# A minibinder against a DUF3783 domain, substitution by substitution

The starting design was a helical minibinder of 93 residues, set against a DUF3783 domain-containing protein from Eubacteriales. All structures and binding effects described here were computed, and would need confirming by experiment.

Target sequence: MKRQDMKMNQRKNSGAAVLLYNLDGSERARKIKFILVRMGVRIKNIKKEDYLKPIGALAGVPGIEPGGSCYDGPGFTEEMLVMKGFTGRQIDEMIMSFRKEKLKKINLKAVLTDTNQTWDSMTLYENLRDEHEEMSGQ

Starting binder sequence: MSAEEEFEKLIKEGFGEEEAEVYKKVIKYMIEMSPEEIGPSEEQIEKFAKLLKIKPEELKKLSPEERAKVYLKLLKEDPEGFKKFVDLFLDAL

The binder lay against a target helix carrying R30, K33, F34, V37 and R38, and against the strand residues R42, I43 and N45. From the binder's helix 2, V22 touched F34, K25 touched R38, and V26 rested on F34, V37 and R38. Y29 lay against V37 and R42 and hydrogen-bonded to the backbone of I43. In the following loop, M33 touched R42 and E37 formed a salt bridge with it.

From the binder's helix 6, L90 nestled among R30, K33, F34 and V37, while D87 touched R30 and D91 formed a salt bridge with it. The terminal L93 leaned on I43 and hydrogen-bonded through its backbone to K33 and N45.

## Round 1: I54->V

With I54->V, the binder was predicted to grip the target about as well as before. This loop position made no lasting contact with the target as either residue, so removing a methyl group probably mattered little. The starting design remained the best design so far.

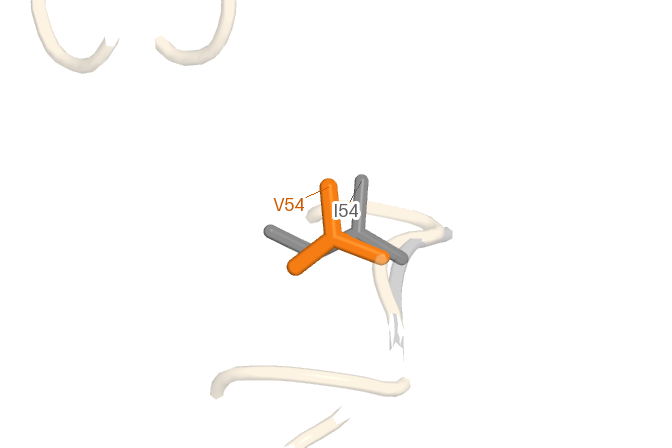
I54->V, with the old binder overlaid on the new pose, the old side chain gray and the new orange; target residues, blue in the close-ups, are too distant to appear here. Each close-up shows one of several predicted models, with close polar atoms joined by dashes; the text follows the consensus of the predictions, so the two can differ.

## Round 2: E37->K and L90->A

The pair E37->K and L90->A gave a far looser predicted binder than the best design so far. No reliable pose emerged, and both were discarded. Lysine put a positive charge where the binder's E37 had paired with the target's R42, and alanine removed most of the side chain that had filled the space beside F34 and V37. Either could have been responsible.

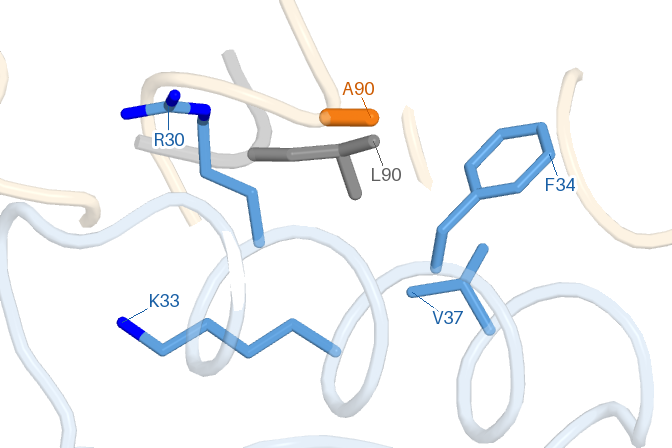
L90->A beside target residues R30, K33, F34 and V37.

## Round 3: V22->I and P64->E

Together, V22->I and P64->E improved predicted binding. On helix 2, I22 kept valine's contact with the target's F34 and also reached R38, plausibly through its extra carbon. Position 64, on helix 5, had no regular target contact before or after. The new contact suggested an explanation, but the substitutions were not tested separately. Both were carried forward in the new best design so far.

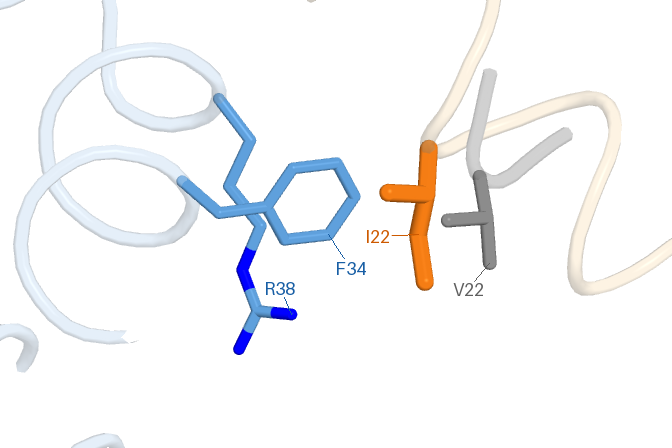
V22->I beside target residues F34 and R38.

## Round 4: Y29->F

With Y29->F installed, the binder was predicted to be far inferior. In the best design so far, Y29 lay along the target's V37, G40, V41 and R42 and hydrogen-bonded to the backbone of V41 and I43. Phenylalanine kept the ring but lacked the hydroxyl, and the model could not place this variant with confidence. The hydroxyl therefore appeared to help anchor helix 2, and tyrosine stayed.

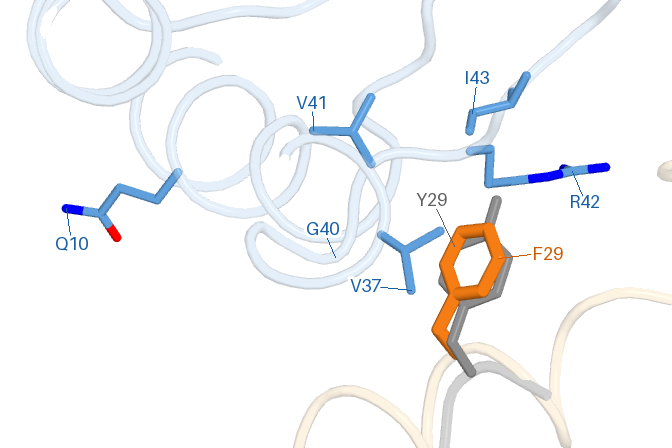
Y29->F beside target residues Q10, V37, G40, V41, R42 and I43.

## Round 5: L93->A

With L93->A, the modelled grip on the target weakened. Alanine preserved the backbone hydrogen bonds to K33 and N45 but no longer touched I43, and the binder's Y29 lost its hold on V41. Even at the end of the chain, a sizeable hydrophobic side chain seemed useful, so leucine was retained.

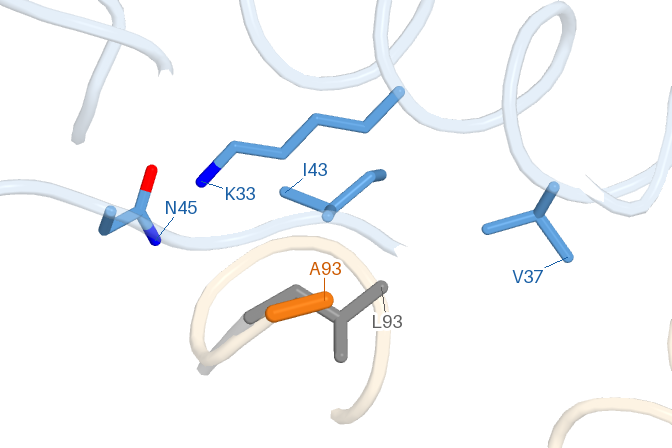
L93->A beside target residues K33, V37, I43 and N45.

## Round 6: K25->L and M33->F

Combining K25->L with M33->F produced a far looser binder in the prediction. Each new residue reached further: L25 touched the target's F34 as well as R38, and F33 touched G40 as well as R42. However, the pose shifted. Although the binder's L93 gained contact with K33 and V37, its V26 came away from F34, V37 and R38. The added contacts apparently did not make up for unseating V26, and neither substitution was kept.

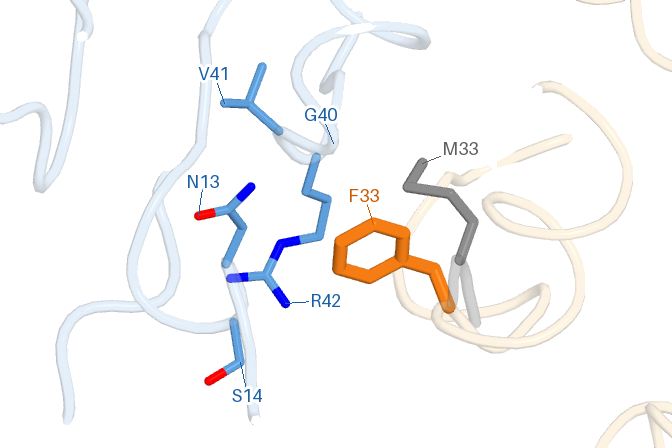
M33->F beside target residues N13, S14, G40, V41 and R42, with the old binder overlaid on the new pose.

## Round 7: L90->Q and D91->G

Making L90->Q and D91->G together greatly worsened predicted binding. The variant had no dependable pose and was dropped. Glutamine brought a polar amide to the hydrophobic patch at the target's F34 and V37. Glycine removed the salt bridge to R30 and may also have loosened the end of helix 6.

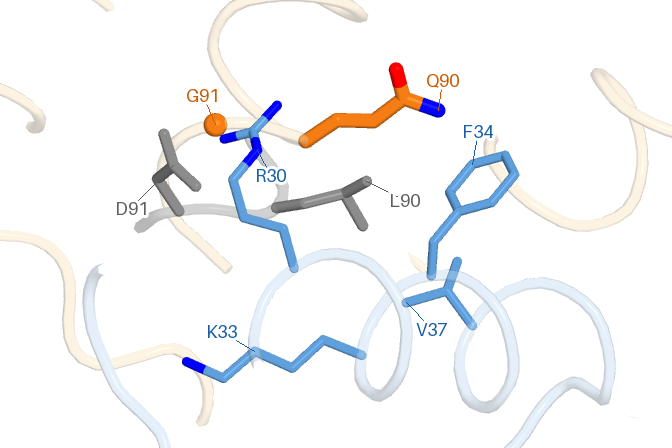
L90->Q and D91->G beside target residues R30, K33, F34 and V37.

## Round 8: L90->I and D91->Q

With L90->I and D91->Q installed, the binder came out far inferior in the model. Again no trustworthy pose was found, and the pair was rejected. Isoleucine is as hydrophobic as leucine but branches closer to the backbone, while glutamine cannot form a salt bridge with the target's R30. The cost could have come from shape, charge or both.

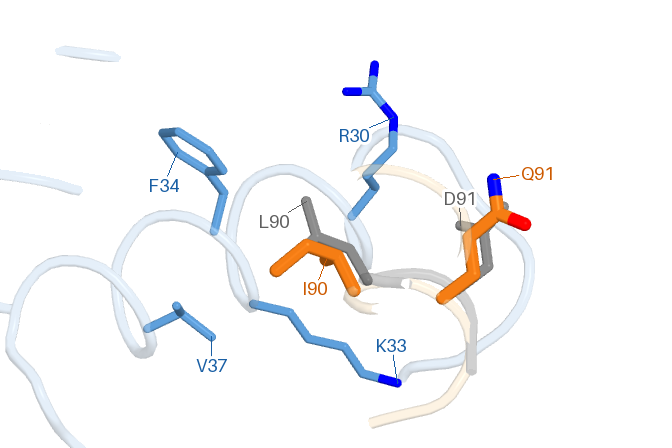
L90->I and D91->Q beside target residues R30, K33, F34 and V37.

## Round 9: Y29->Q

With Y29->Q, the binder was expected to grip far less well. Glutamine still touched the target's V37 and R42 and hydrogen-bonded to V41, but lost the bond to I43 and the packing against G40 and V41. The binder's E32 gained a salt bridge with R42, yet V26 left R38, L90 left V37, and L93 lost its bond to K33. A flexible polar group seemed a poor replacement for a hydroxyl held on a rigid ring, and Y29 remained.

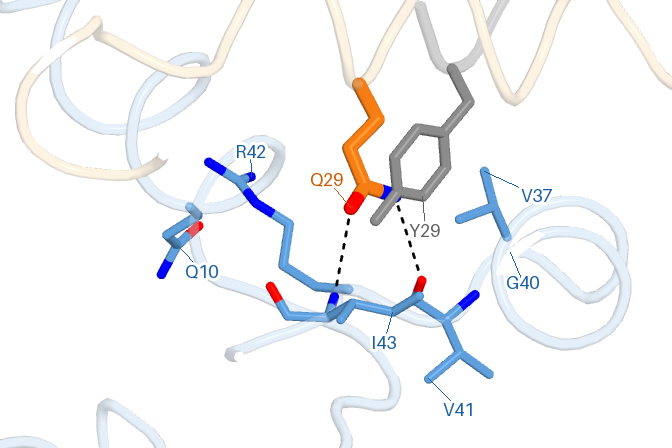
Y29->Q beside target residues Q10, V37, G40, V41, R42 and I43.

## Round 10: M33->K and L90->Y

The variant carrying M33->K and L90->Y was computed to bind far more loosely than the best design so far. It settled into no convincing pose and was set aside. Lysine may have been repelled by the target's R42, where methionine had rested, and tyrosine may have been too bulky for leucine's place beside F34 and V37.

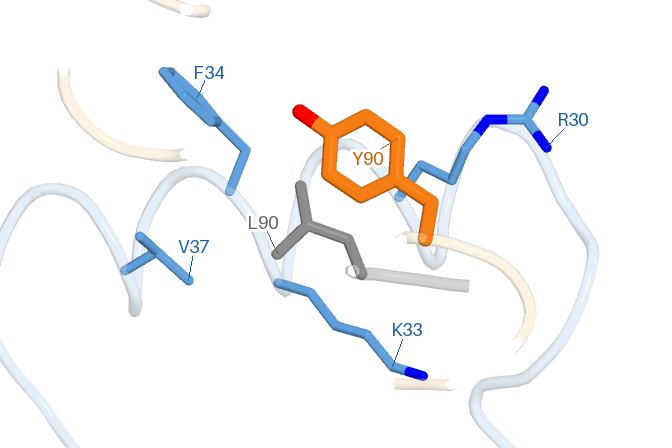
L90->Y beside target residues R30, K33, F34 and V37.

## Round 11: E5->D and L90->M

The substitutions E5->D and L90->M sharply worsened modelled binding. Position 5, on helix 1, stayed clear of the target. M90 kept contact with K33, F34 and V37 but lost R30, and the pose moved. The binder's E37 gained a salt bridge with the target's K12, while V26 lost R38, Y29 lost its packing against V41, and M33 lost R42. Methionine's unbranched shape was the likelier cause, though it was not tested alone. Neither change was adopted.

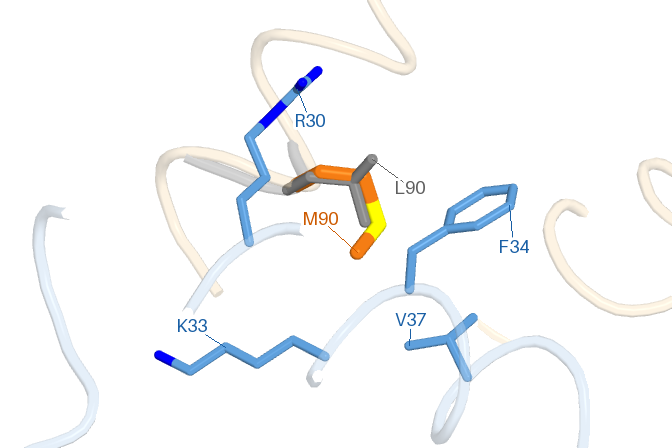
L90->M beside target residues R30, K33, F34 and V37, with the old binder overlaid on the new pose.

## Round 12: I22->D

With I22->D installed, the design was predicted to be a superior binder. Aspartate still touched the target's F34 and R38 and added a salt bridge with R38, although the binder's Y29 no longer packed against V41. Next to this arginine, a complementary charge appeared to be worth more than hydrophobic bulk. This variant became the best design so far.

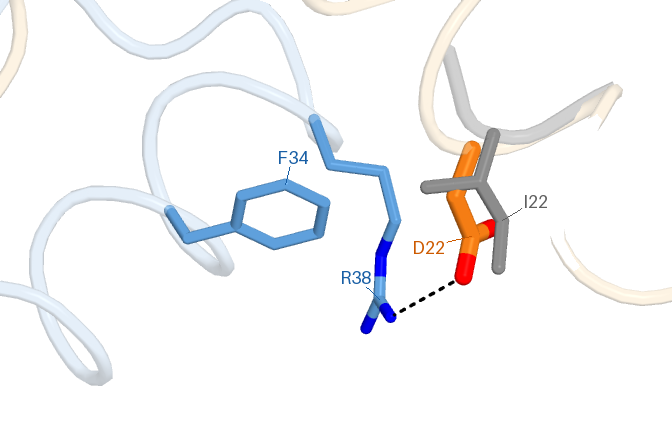
I22->D beside target residues F34 and R38.

## Round 13: I27->V and M33->V

With I27->V and M33->V, the predicted grip was about the same. Position 27, on helix 2, made no sustained target contact either way, and V33 touched the target's R42 as methionine had. A smaller nonpolar residue seemed sufficient there, but the pair offered no gain and was not carried forward.

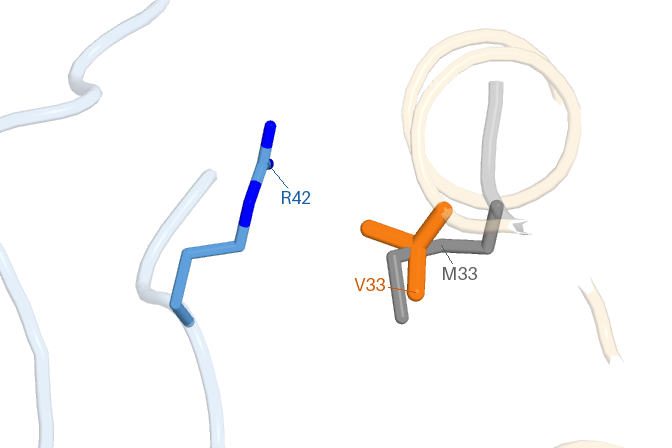
M33->V beside target residue R42.

## Round 14: Y29->F and L90->V

Pairing Y29->F with L90->V gave a looser predicted binder than the best design so far. F29 touched only the target's V37, giving up R42 and the hydrogen bonds to V41 and I43. The shorter V90 kept R30, K33 and F34 but lost V37 and leucine's backbone bond to K33. The binder's D91 gained packing against R30, apparently too little to compensate, and the pair was discarded.

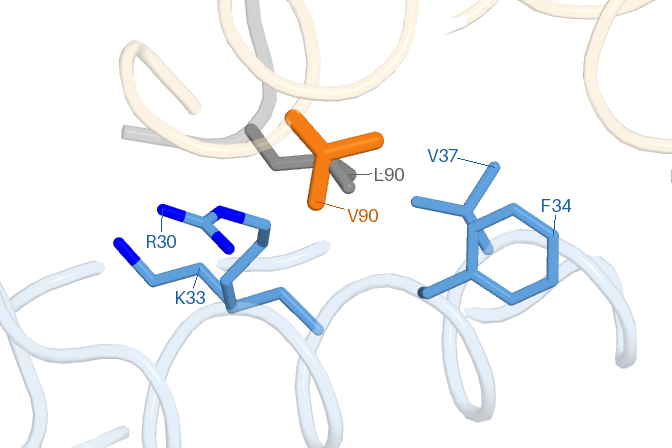
L90->V beside target residues R30, K33, F34 and V37.

## Round 15: I31->V and L90->V

Together, I31->V and L90->V worsened computed binding. Position 31, on helix 2, had no stable target contact as either residue. V90 again fell short of the target's V37 and lacked the backbone bond to K33, and the binder's D87 lost a salt bridge with R30. This pointed toward position 90, though an indirect effect of I31->V could not be excluded. Neither was kept.

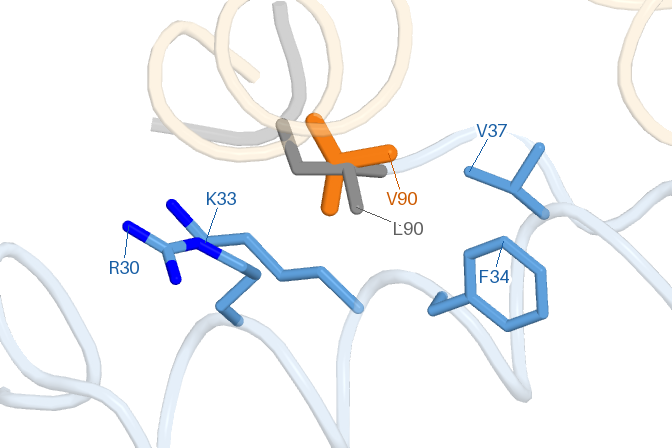
L90->V beside target residues R30, K33, F34 and V37.

## Round 16: Y29->F

With Y29->F installed alone, now alongside D22, the binder was predicted to be inferior. F29 kept contact with the target's V37 but lost R42 and the hydrogen bonds to V41 and I43. The penalty was milder than in round 4, perhaps because D22 helped hold the pose, but the hydroxyl still appeared to matter. Tyrosine was retained.

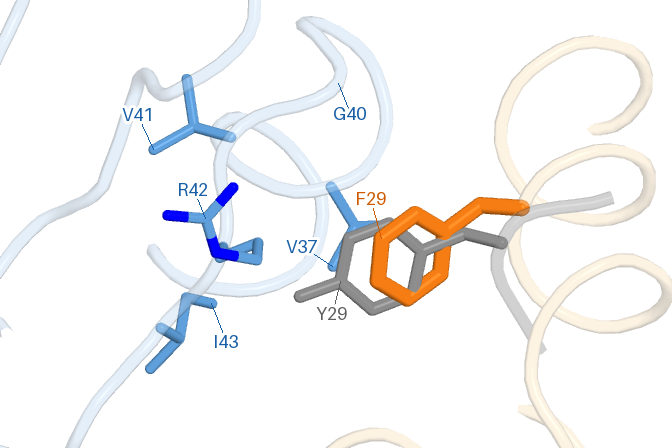
Y29->F beside target residues V37, G40, V41, R42 and I43.

## The final design

The best design overall came from round 12 and differed from the start by V22->D and P64->E. It was predicted to bind far better than the starting design, with a confidently modelled interface in which the binder's Y23 also touched F34.

Final binder sequence: MSAEEEFEKLIKEGFGEEEAEDYKKVIKYMIEMSPEEIGPSEEQIEKFAKLLKIKPEELKKLSEEERAKVYLKLLKEDPEGFKKFVDLFLDAL

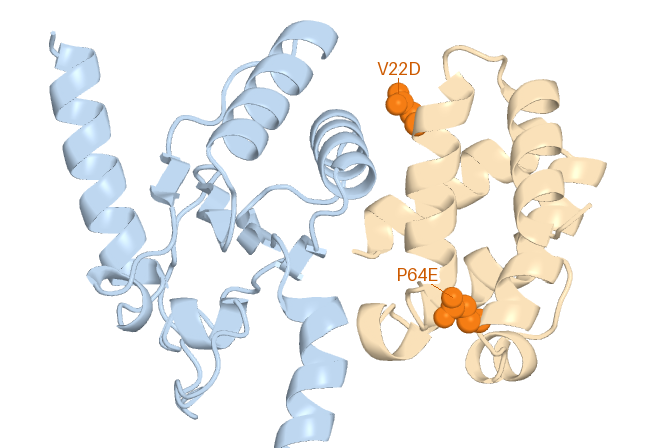
The final complex, with the target pale blue, the binder pale orange and the side chains that differ from the start as orange spheres.

## What this target wants from a binder

The predictions favored nonpolar packing on the target's F34 and V37, flanked by acidic partners for its arginines. On the binder, that meant V26 and L90 at the center, D22 facing R38, and D87 and D91 facing R30. Position 29 favored tyrosine, whose ring and hydroxyl combined packing with hydrogen bonds to the backbone of V41 and I43. Position 93 favored leucine over alanine for reaching I43, while methionine and valine both appeared adequate at position 33.

The predictions argued against replacing Y29, shortening L93, or adding bulk that pulled V26 off the target. Every variant lacking L90 or D91 also fared worse, although each carried another substitution, so the case for those residues was less direct.